# Substitutions in a nanobody against RNA polymerase subunit omega

The target is the bacterial DNA-directed RNA polymerase subunit omega.

Target sequence: MRDDYIQNALKVITDPYILINVVSRRVKQLRLGHRPLVVSLEKMAPEDIALREIYEGKISYDLPTAGELARR

Starting nanobody, numbered sequentially along the chain: QVQLVESGGGLVQAGGSLRLSCAASRRIFSDSDVAWFRQAPGKEREFVAKINWFLGVKTYGDSVKGRFTISRDKGKNTVYLQMDSLKPEDTAVYYCAARDFASPSTSEEDFDYWGQGTQVTVSS

Here is the predicted structure of the unmutated complex.
């Protein structure tokens, strides 16, 4: 997991708990075989793919409510 | 289901240090939170510290901030609580707890998996 990818994604989604939940949802989609929305010549962990997709503005996401963050 | 096993408790003199471990029976998911709670005799269970598995975001209870450090080792599937500058009021059973979602909440009701606890006793 790339620290620079984390720092770049935090520029887009500044709340770390929102970032965690967005990445988690996207990783589940990628593991189900959904197509990555970024191009890489390297093999990448699903978490790093999701972090890049967030930084590059490739994915849409819903912000969780306060209740969703406190209890899912 | 995940099973959590605490270890590292014991008797220590005030000002001393202990390191608690919480080993999980299987891989912890990226969006999981792992926390330590403690309960002294005759008191309600109290939040001590929490770490998110993915980003390592840490939260501390006010009574332990600056003295305790939570960490995790993804390779060993384990969360640690380093307890320094221990005081007699830190005497309690320490419980490891986990949930399969990430949240700022520190309420014990929001944690689904619990260990059996490890006793920490700090003598004056």
């Amino acid at each position: 997991m790339r620290d620079d990818y984390i720092q770049n994604a935090l520029k887009v989604i500044t709340d770390p708990y929102i970032l965690i939940n967005v990445v988690s949802r996207r990783v589940k989609q990628l593991r189900l075989g959904h197509r990555p929305l970024v191009v890489s010549l390297e093999k990448m962990a699903p978490e790093d793919i999701a972090l890049r997709e967030i930084y590059e503005g490739k994915i849409s996401y819903d912000l969780p409510t306060a209740g969703e963050l406190a209890r899912r | 289901q995940v099973q959590l096993v605490e270890s590292g408790g014991g008797l220590v003199q005030a000002g001393g240090s202990l390191r608690l471990s919480c080993a999980a029976s299987r891989r912890i998911f990226s969006d999981s939170d792992v926390a330590w709670f403690r309960q002294a005799p005759g008191k309600e269970r109290e939040f001590v510290a929490k770490i998110n598995w993915f980003l390592g975001v840490k939260t501390y209870g006010d009574s332990v901030k600056g003295r305790f450090t939570i960490s995790r080792d993804k390779g060993k599937n384990t969360v640690y609580l380093q307890m320094d500058s221990l005081k007699p009021e830190d005497t309690a059973v320490y419980y490891c707890a986990a949930r399969d979602f990430a949240s700022p909440s520190t309420s014990e009701e929001d944690f689904d998996y619990w260990g059996q606890g490890t006793q920490v006793t700090v003598s004056s």

All structures and binding outcomes here are computed, and none has been checked by experiment.

1. The first mutant is Asp31Val + Phe101Ala + Pro104Lys. In the starting nanobody, Asp31 hydrogen-bonds to target Ser24 and forms a salt bridge with Lys28, Phe101 rests against target Arg72, and Pro104 against target Tyr17 and Leu69. Predicted binding is reduced, so the start remains the baseline. No reliable pose emerges, and the cost could come from losing either polar bonds or ring packing.

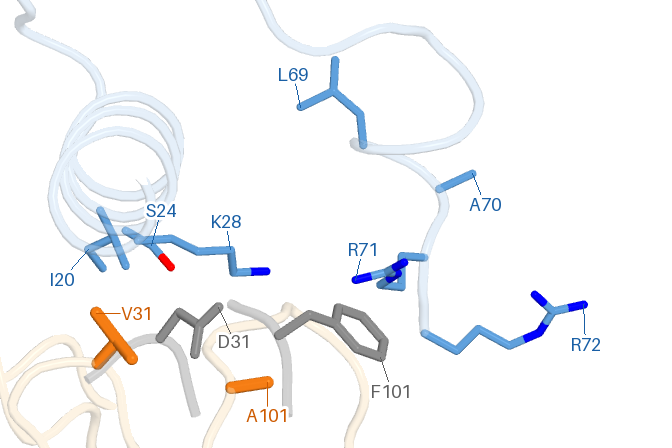
Asp31Val and Phe101Ala near target Ser24, Lys28 and Arg72, with old side chains gray, new ones orange and target residues blue. Dashes in these pictures mark polar contacts in a single prediction; only those that persist from model to model count as bonds in the text.

2. Asn52Ile + Ser103Thr changes a CDR2 residue touching target Ile20 and a CDR3 residue hydrogen-bonded to the backbone of target Leu69. Predicted binding improves greatly, making this the baseline. Ile52 lies against target Pro16, Tyr17 and Ile20, while Thr103 only grazes the target and binder Asp31 loses its salt bridge. Covering a hydrophobic helix surface with a nonpolar side chain probably outweighs the lost bonds, though neither substitution is tested alone.

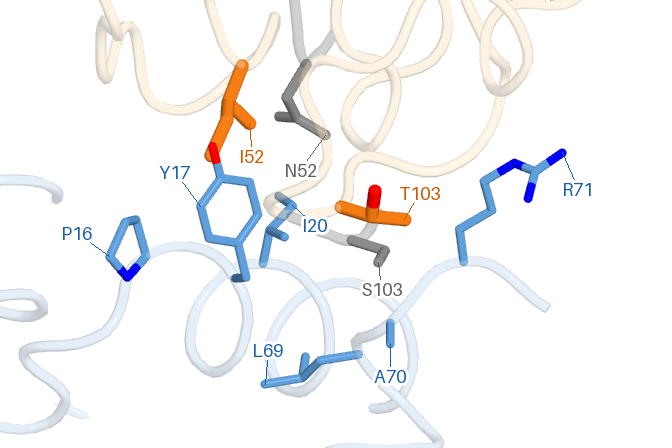
Asn52Ile and Ser103Thr with target Pro16, Tyr17, Ile20 and Leu69.

3. Next comes Phe54Tyr + Leu55His, both in CDR2. Phe54 contacts target Ile20, Glu47 and Leu51, and Leu55 nestles among target Ile6, Pro16, Leu19 and Ile20. The pair sharply reduces predicted binding and is dropped. The nanobody cannot be placed confidently, plausibly because polar groups are costly to bury in this largely greasy patch.

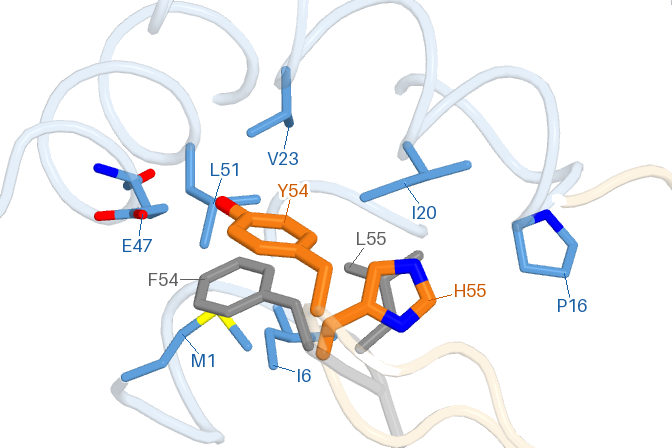
Phe54Tyr and Leu55His among target Ile6, Pro16, Ile20, Glu47 and Leu51.

4. Val57Thr + Asp110Gly alters a CDR2 valine touching target Pro16 and a CDR3 aspartate with no lasting target contact. Predicted binding is essentially unchanged, and the baseline stays. Thr57 still meets Pro16, presumably because threonine has much the same shape as valine.

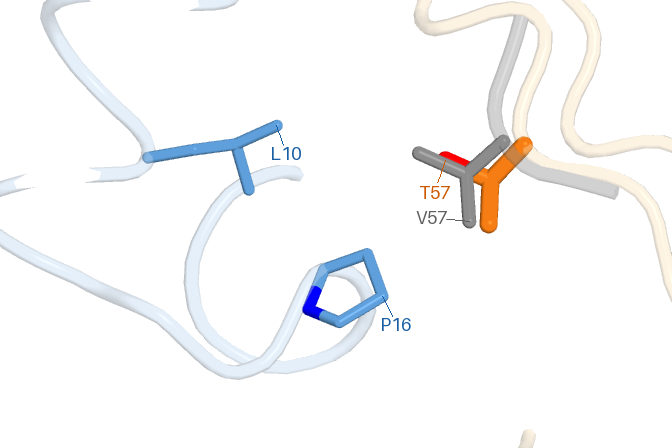
Val57Thr beside target Leu10 and Pro16.

5. In Ile52Asn + Thr103Ser + Asp110Leu, the outgoing Ile52 covers target Pro16, Tyr17 and Ile20, Thr103 brushes target Tyr17 and Leu69, and Asp110 has no regular partner. Predicted binding is greatly reduced, so none is kept. Asn52 retains only Ile20, and binder Ser30 loses its hydrogen bond to target Glu47. Ser103 and Leu110 both reach target Arg72, but that apparently cannot replace the lost helix contacts.

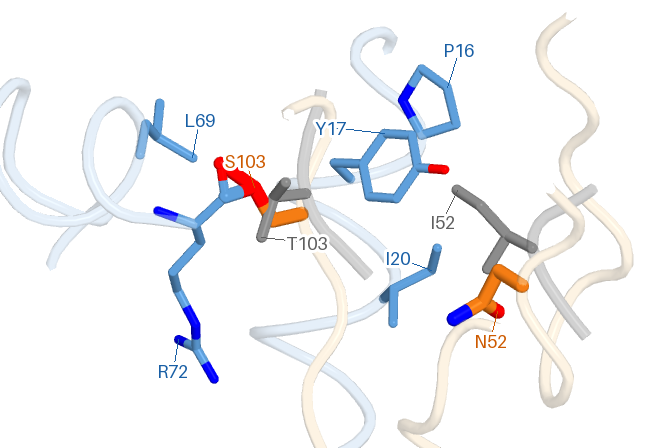
Ile52Asn and Thr103Ser with target Pro16, Tyr17, Ile20, Leu69 and Arg72.

6. Phe54Leu + Ser105Thr + Asp110Ala replaces the ring against target Ile20, Glu47 and Leu51, along with two CDR3 residues that make no consistent contact. This improves predicted binding, and all three enter the baseline. Leu54 keeps Ile20 and Glu47, while Thr105 and Ala110 remain unengaged. A smaller hydrophobic side chain may fit more comfortably at 54, but the contacts do not explain the gain.

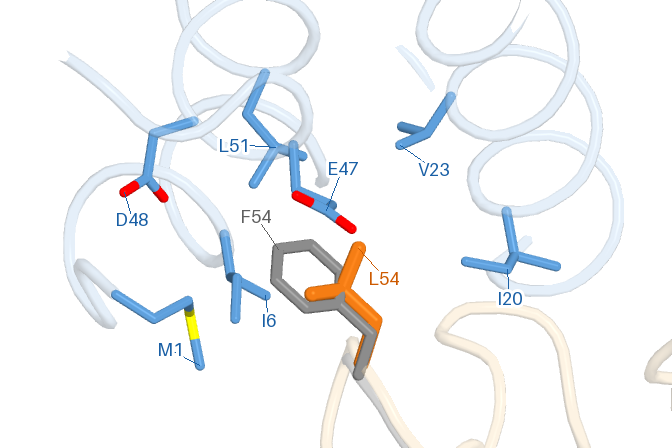
Phe54Leu amid target Met1, Ile20, Val23, Glu47 and Leu51.

7. Asp33Leu + Val57Ser + Phe101Leu spans all three CDRs. Asp33 grazes target Tyr17, Val57 meets target Pro16, and Phe101 now leans on target Arg71. Predicted binding falls steeply, and the baseline holds. Without a dependable pose the cause is unclear, though crowding at 33 and loss of the ring at 101 are both possible.

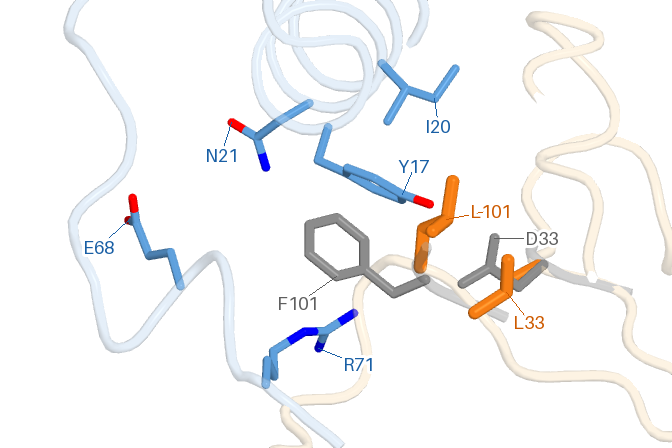
Asp33Leu and Phe101Leu laid onto the baseline pose, near target Tyr17, Asn21 and Arg71.

8. With Ile52Asp + Thr103Ser + Ala110Asp, the changes fall on the isoleucine over target Pro16, Tyr17 and Ile20, a threonine skimming target Tyr17, Leu69 and Arg71, and an unengaged alanine. The result is a large reduction in predicted binding, and the mutant is discarded. No convincing complex is modelled. A likely contributor is Asp52, whose charge would have to shed water against a hydrophobic surface.

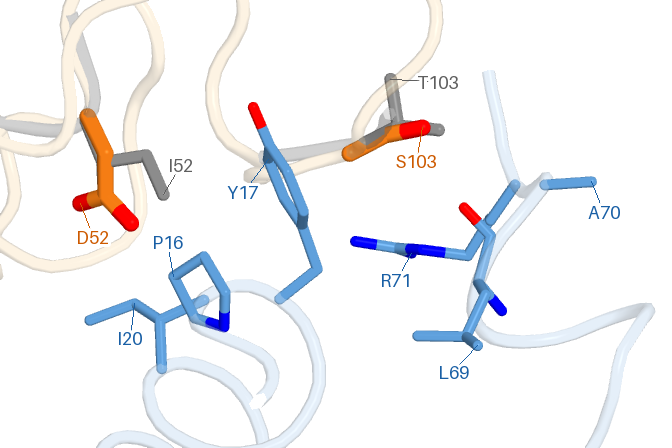
Ile52Asp and Thr103Ser overlaid on the baseline pose, with target Pro16, Tyr17, Ile20 and Leu69.

9. Asp31Gly + Ile52Glu + Phe101Tyr follows. Asp31 touches target Ile20 and hydrogen-bonds to Ser24, Ile52 covers the same helix, and Phe101 contacts target Arg71. Predicted binding is strongly reduced, leaving the baseline in place. Gly31 hardly reaches the target, Glu52 keeps only Ile20, and Tyr101 shifts to target Arg72. Binder Val57 also loses target Pro16, suggesting that poorer coverage of the helix is responsible.

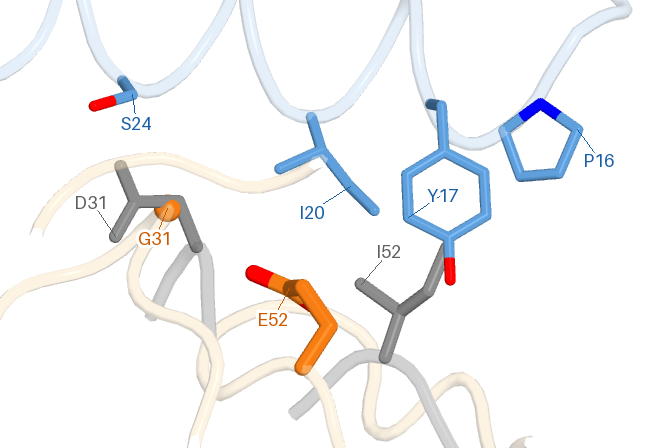
Asp31Gly and Ile52Glu along target Pro16, Tyr17, Ile20 and Ser24.

10. Asp33Gly + Val57Ala + Thr103Ser shortens three side chains. Asp33 and Thr103 make only glancing contacts around target Tyr17, and Val57 sits against target Pro16. Predicted binding is improved, and this becomes the baseline. Gly33 has no stable contact, Ala57 still reaches Pro16, and Ser103 regains the hydrogen bond to the backbone of target Leu69. That bond may help, as may new packing between binder Ser30 and target Glu47, but the contributions cannot be separated.

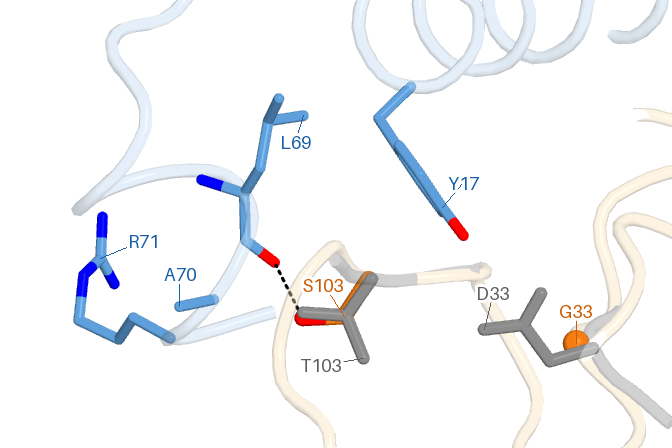
Asp33Gly and Thr103Ser near target Tyr17, Leu69 and Arg71.

11. Ser30Leu + Leu54Trp + Phe101Tyr enlarges three side chains. Ser30, in CDR1, hydrogen-bonds to target Glu47, Leu54 touches target Met1, Ile20 and Glu47, and Phe101 lies against target Arg72. Predicted binding drops far below the baseline, which stands. Leu30 moves onto target Ile20 and Ser24, while binder Asp31 loses Ile20. Trp54 trades Met1 for target Leu51, and Tyr101 keeps Arg72. The missing serine hydroxyl and added bulk around Ile20 are plausible causes.

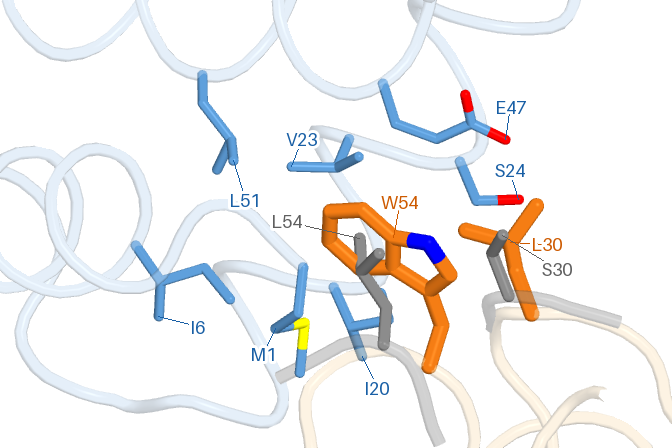
Ser30Leu and Leu54Trp with target Ile20, Ser24, Glu47 and Leu51.

12. Asp31Glu + Ala57Thr + Arg99Glu involves Asp31's hydrogen bond to target Ser24, Ala57's contact with target Pro16, and Arg99's hydrogen bond to the backbone of target Arg72. Predicted binding is reduced, and the mutant is set aside. Thr57 keeps Pro16 and Glu99 forms a salt bridge with Arg72, but Glu31 lacks the Ser24 bond and binder Ser103 loses its bond to target Leu69. A charge pair at the target's tail seems not to repay those losses.

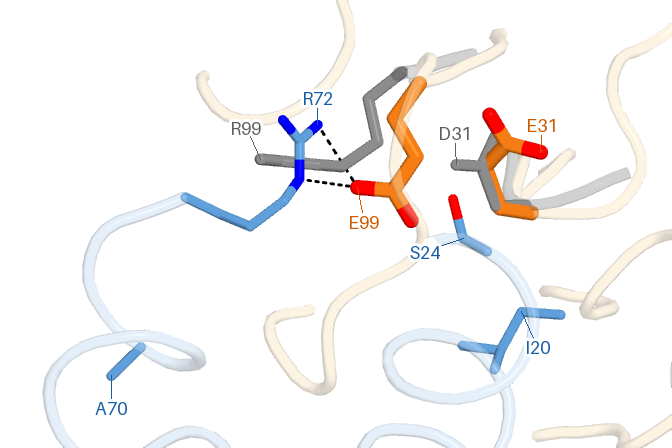
Asp31Glu and Arg99Glu with target Ile20, Ser24 and Arg72.

13. Ile52Asn + Ser103Asp replaces the isoleucine on target Pro16, Tyr17 and Ile20 and the serine bonded to target Leu69. Together they greatly reduce predicted binding, and neither is retained. The pose is uncertain, but asparagine is expected to cover the hydrophobic surface less well, and a charged aspartate cannot donate a hydrogen bond as serine can.

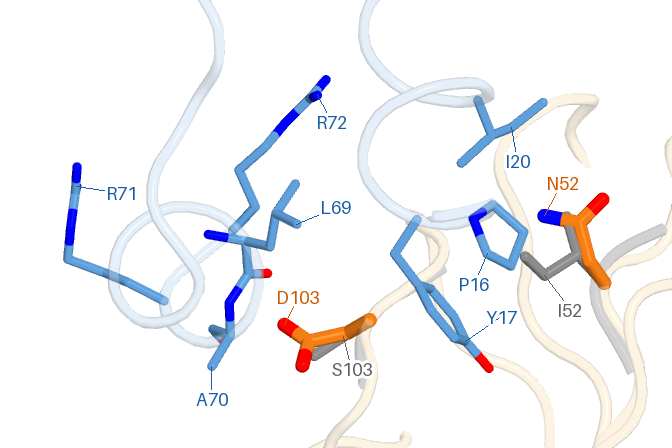
Ile52Asn and Ser103Asp placed on the baseline pose, beside target Pro16, Tyr17, Ile20 and Leu69.

14. In Ser30Met + Ser103Val + Pro104Ile, the outgoing serines bond to target Glu47 and Leu69 respectively, and the proline rests on target Tyr17 and Leu69. Predicted binding is much reduced, so the baseline carries on. No trustworthy pose is found. Removing both hydroxyls, and a proline that may stiffen CDR3, could account for this.

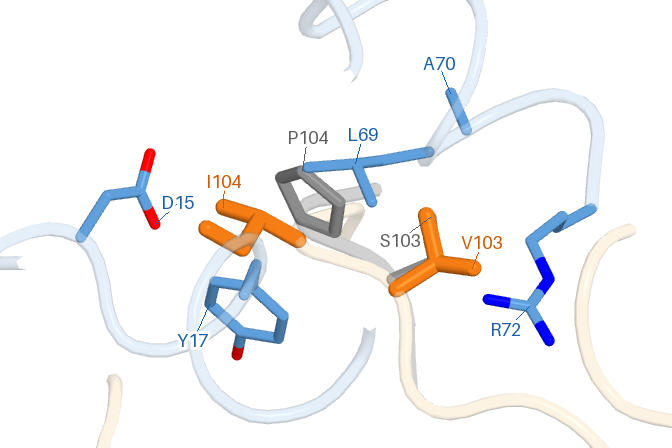
Ser103Val and Pro104Ile near target Tyr17, Leu69 and Arg72.

15. Leu55Val + Phe101Trp + Ser103Glu changes the leucine among target Ile6, Pro16, Leu19 and Ile20, the ring against target Arg72, and the serine bonded to target Leu69. A large loss of predicted binding rules this mutant out. Its placement is unresolved, though valine may be too short for its site, and glutamate is an unlikely substitute for a small hydroxyl.

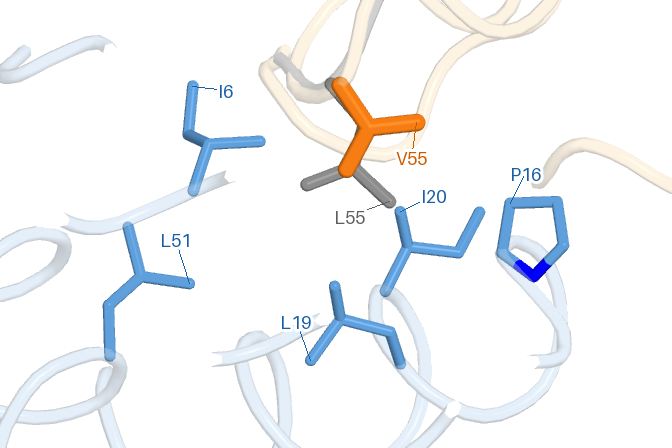
Leu55Val among target Ile6, Pro16, Leu19 and Ile20.

16. Asp31Tyr + Lys50Trp puts aromatic rings where Asp31 meets target Ile20 and Ser24 and where Lys50 lightly touches target Tyr17. Predicted binding is heavily reduced, and the baseline is kept. The rings may be too bulky, but there is no confident structure to show it.

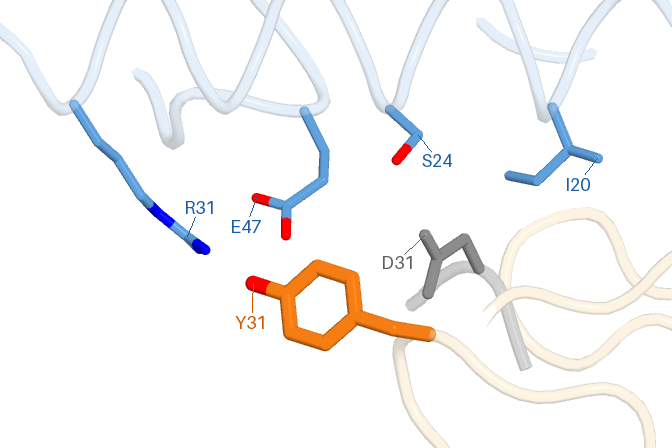
Asp31Tyr superimposed on the baseline pose, with target Ile20, Ser24, Arg31 and Glu47.

The best design overall is mutant 10, which differs from the start by Asp33Gly + Asn52Ile + Phe54Leu + Val57Ala + Ser105Thr + Asp110Ala. Its interface is confidently modelled, and its predicted binding is greatly improved over the start.

Final sequence: QVQLVESGGGLVQAGGSLRLSCAASRRIFSDSGVAWFRQAPGKEREFVAKIIWLLGAKTYGDSVKGRFTISRDKGKNTVYLQMDSLKPEDTAVYYCAARDFASPTTSEEAFDYWGQGTQVTVSS

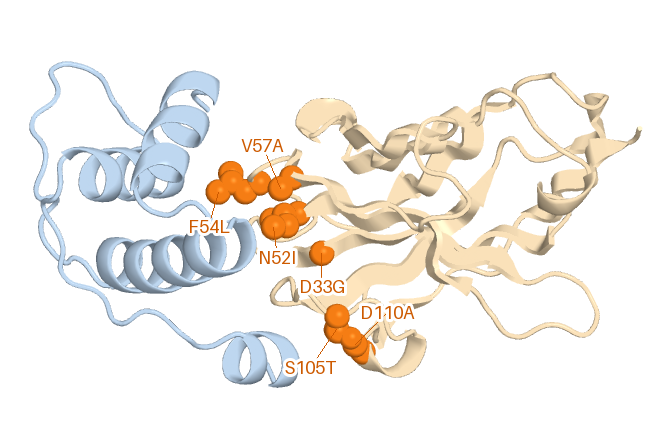
The final complex, with the target pale blue, the nanobody pale orange and side chains that differ from the start as orange spheres.

For this target, the predictions favor medium-sized aliphatic side chains in CDR2 over the hydrophobic surface around target Pro16, Tyr17 and Ile20. Binder Ile52, Leu54 and Leu55 form that core, with alanine sufficient at 57. Position 52 has the most consistent evidence, since every mutant that replaces its isoleucine with a polar or charged residue has far weaker predicted binding.

Around the core, they favor short hydrogen-bonding side chains: Ser30 for target Glu47, Asp31 for target Ser24, and Ser103 for the backbone of target Leu69, although threonine is tolerated there. The rings of binder Phe101 and Pro104 supply packing against target Arg72, Tyr17 and Leu69. The predictions argue against polar groups at 52 and 55, extra bulk at 30, 31 and 54, acidic residues at 103, and giving up helix contacts for new ones at the target's tail. Because every mutant combines substitutions, each of these preferences remains an inference.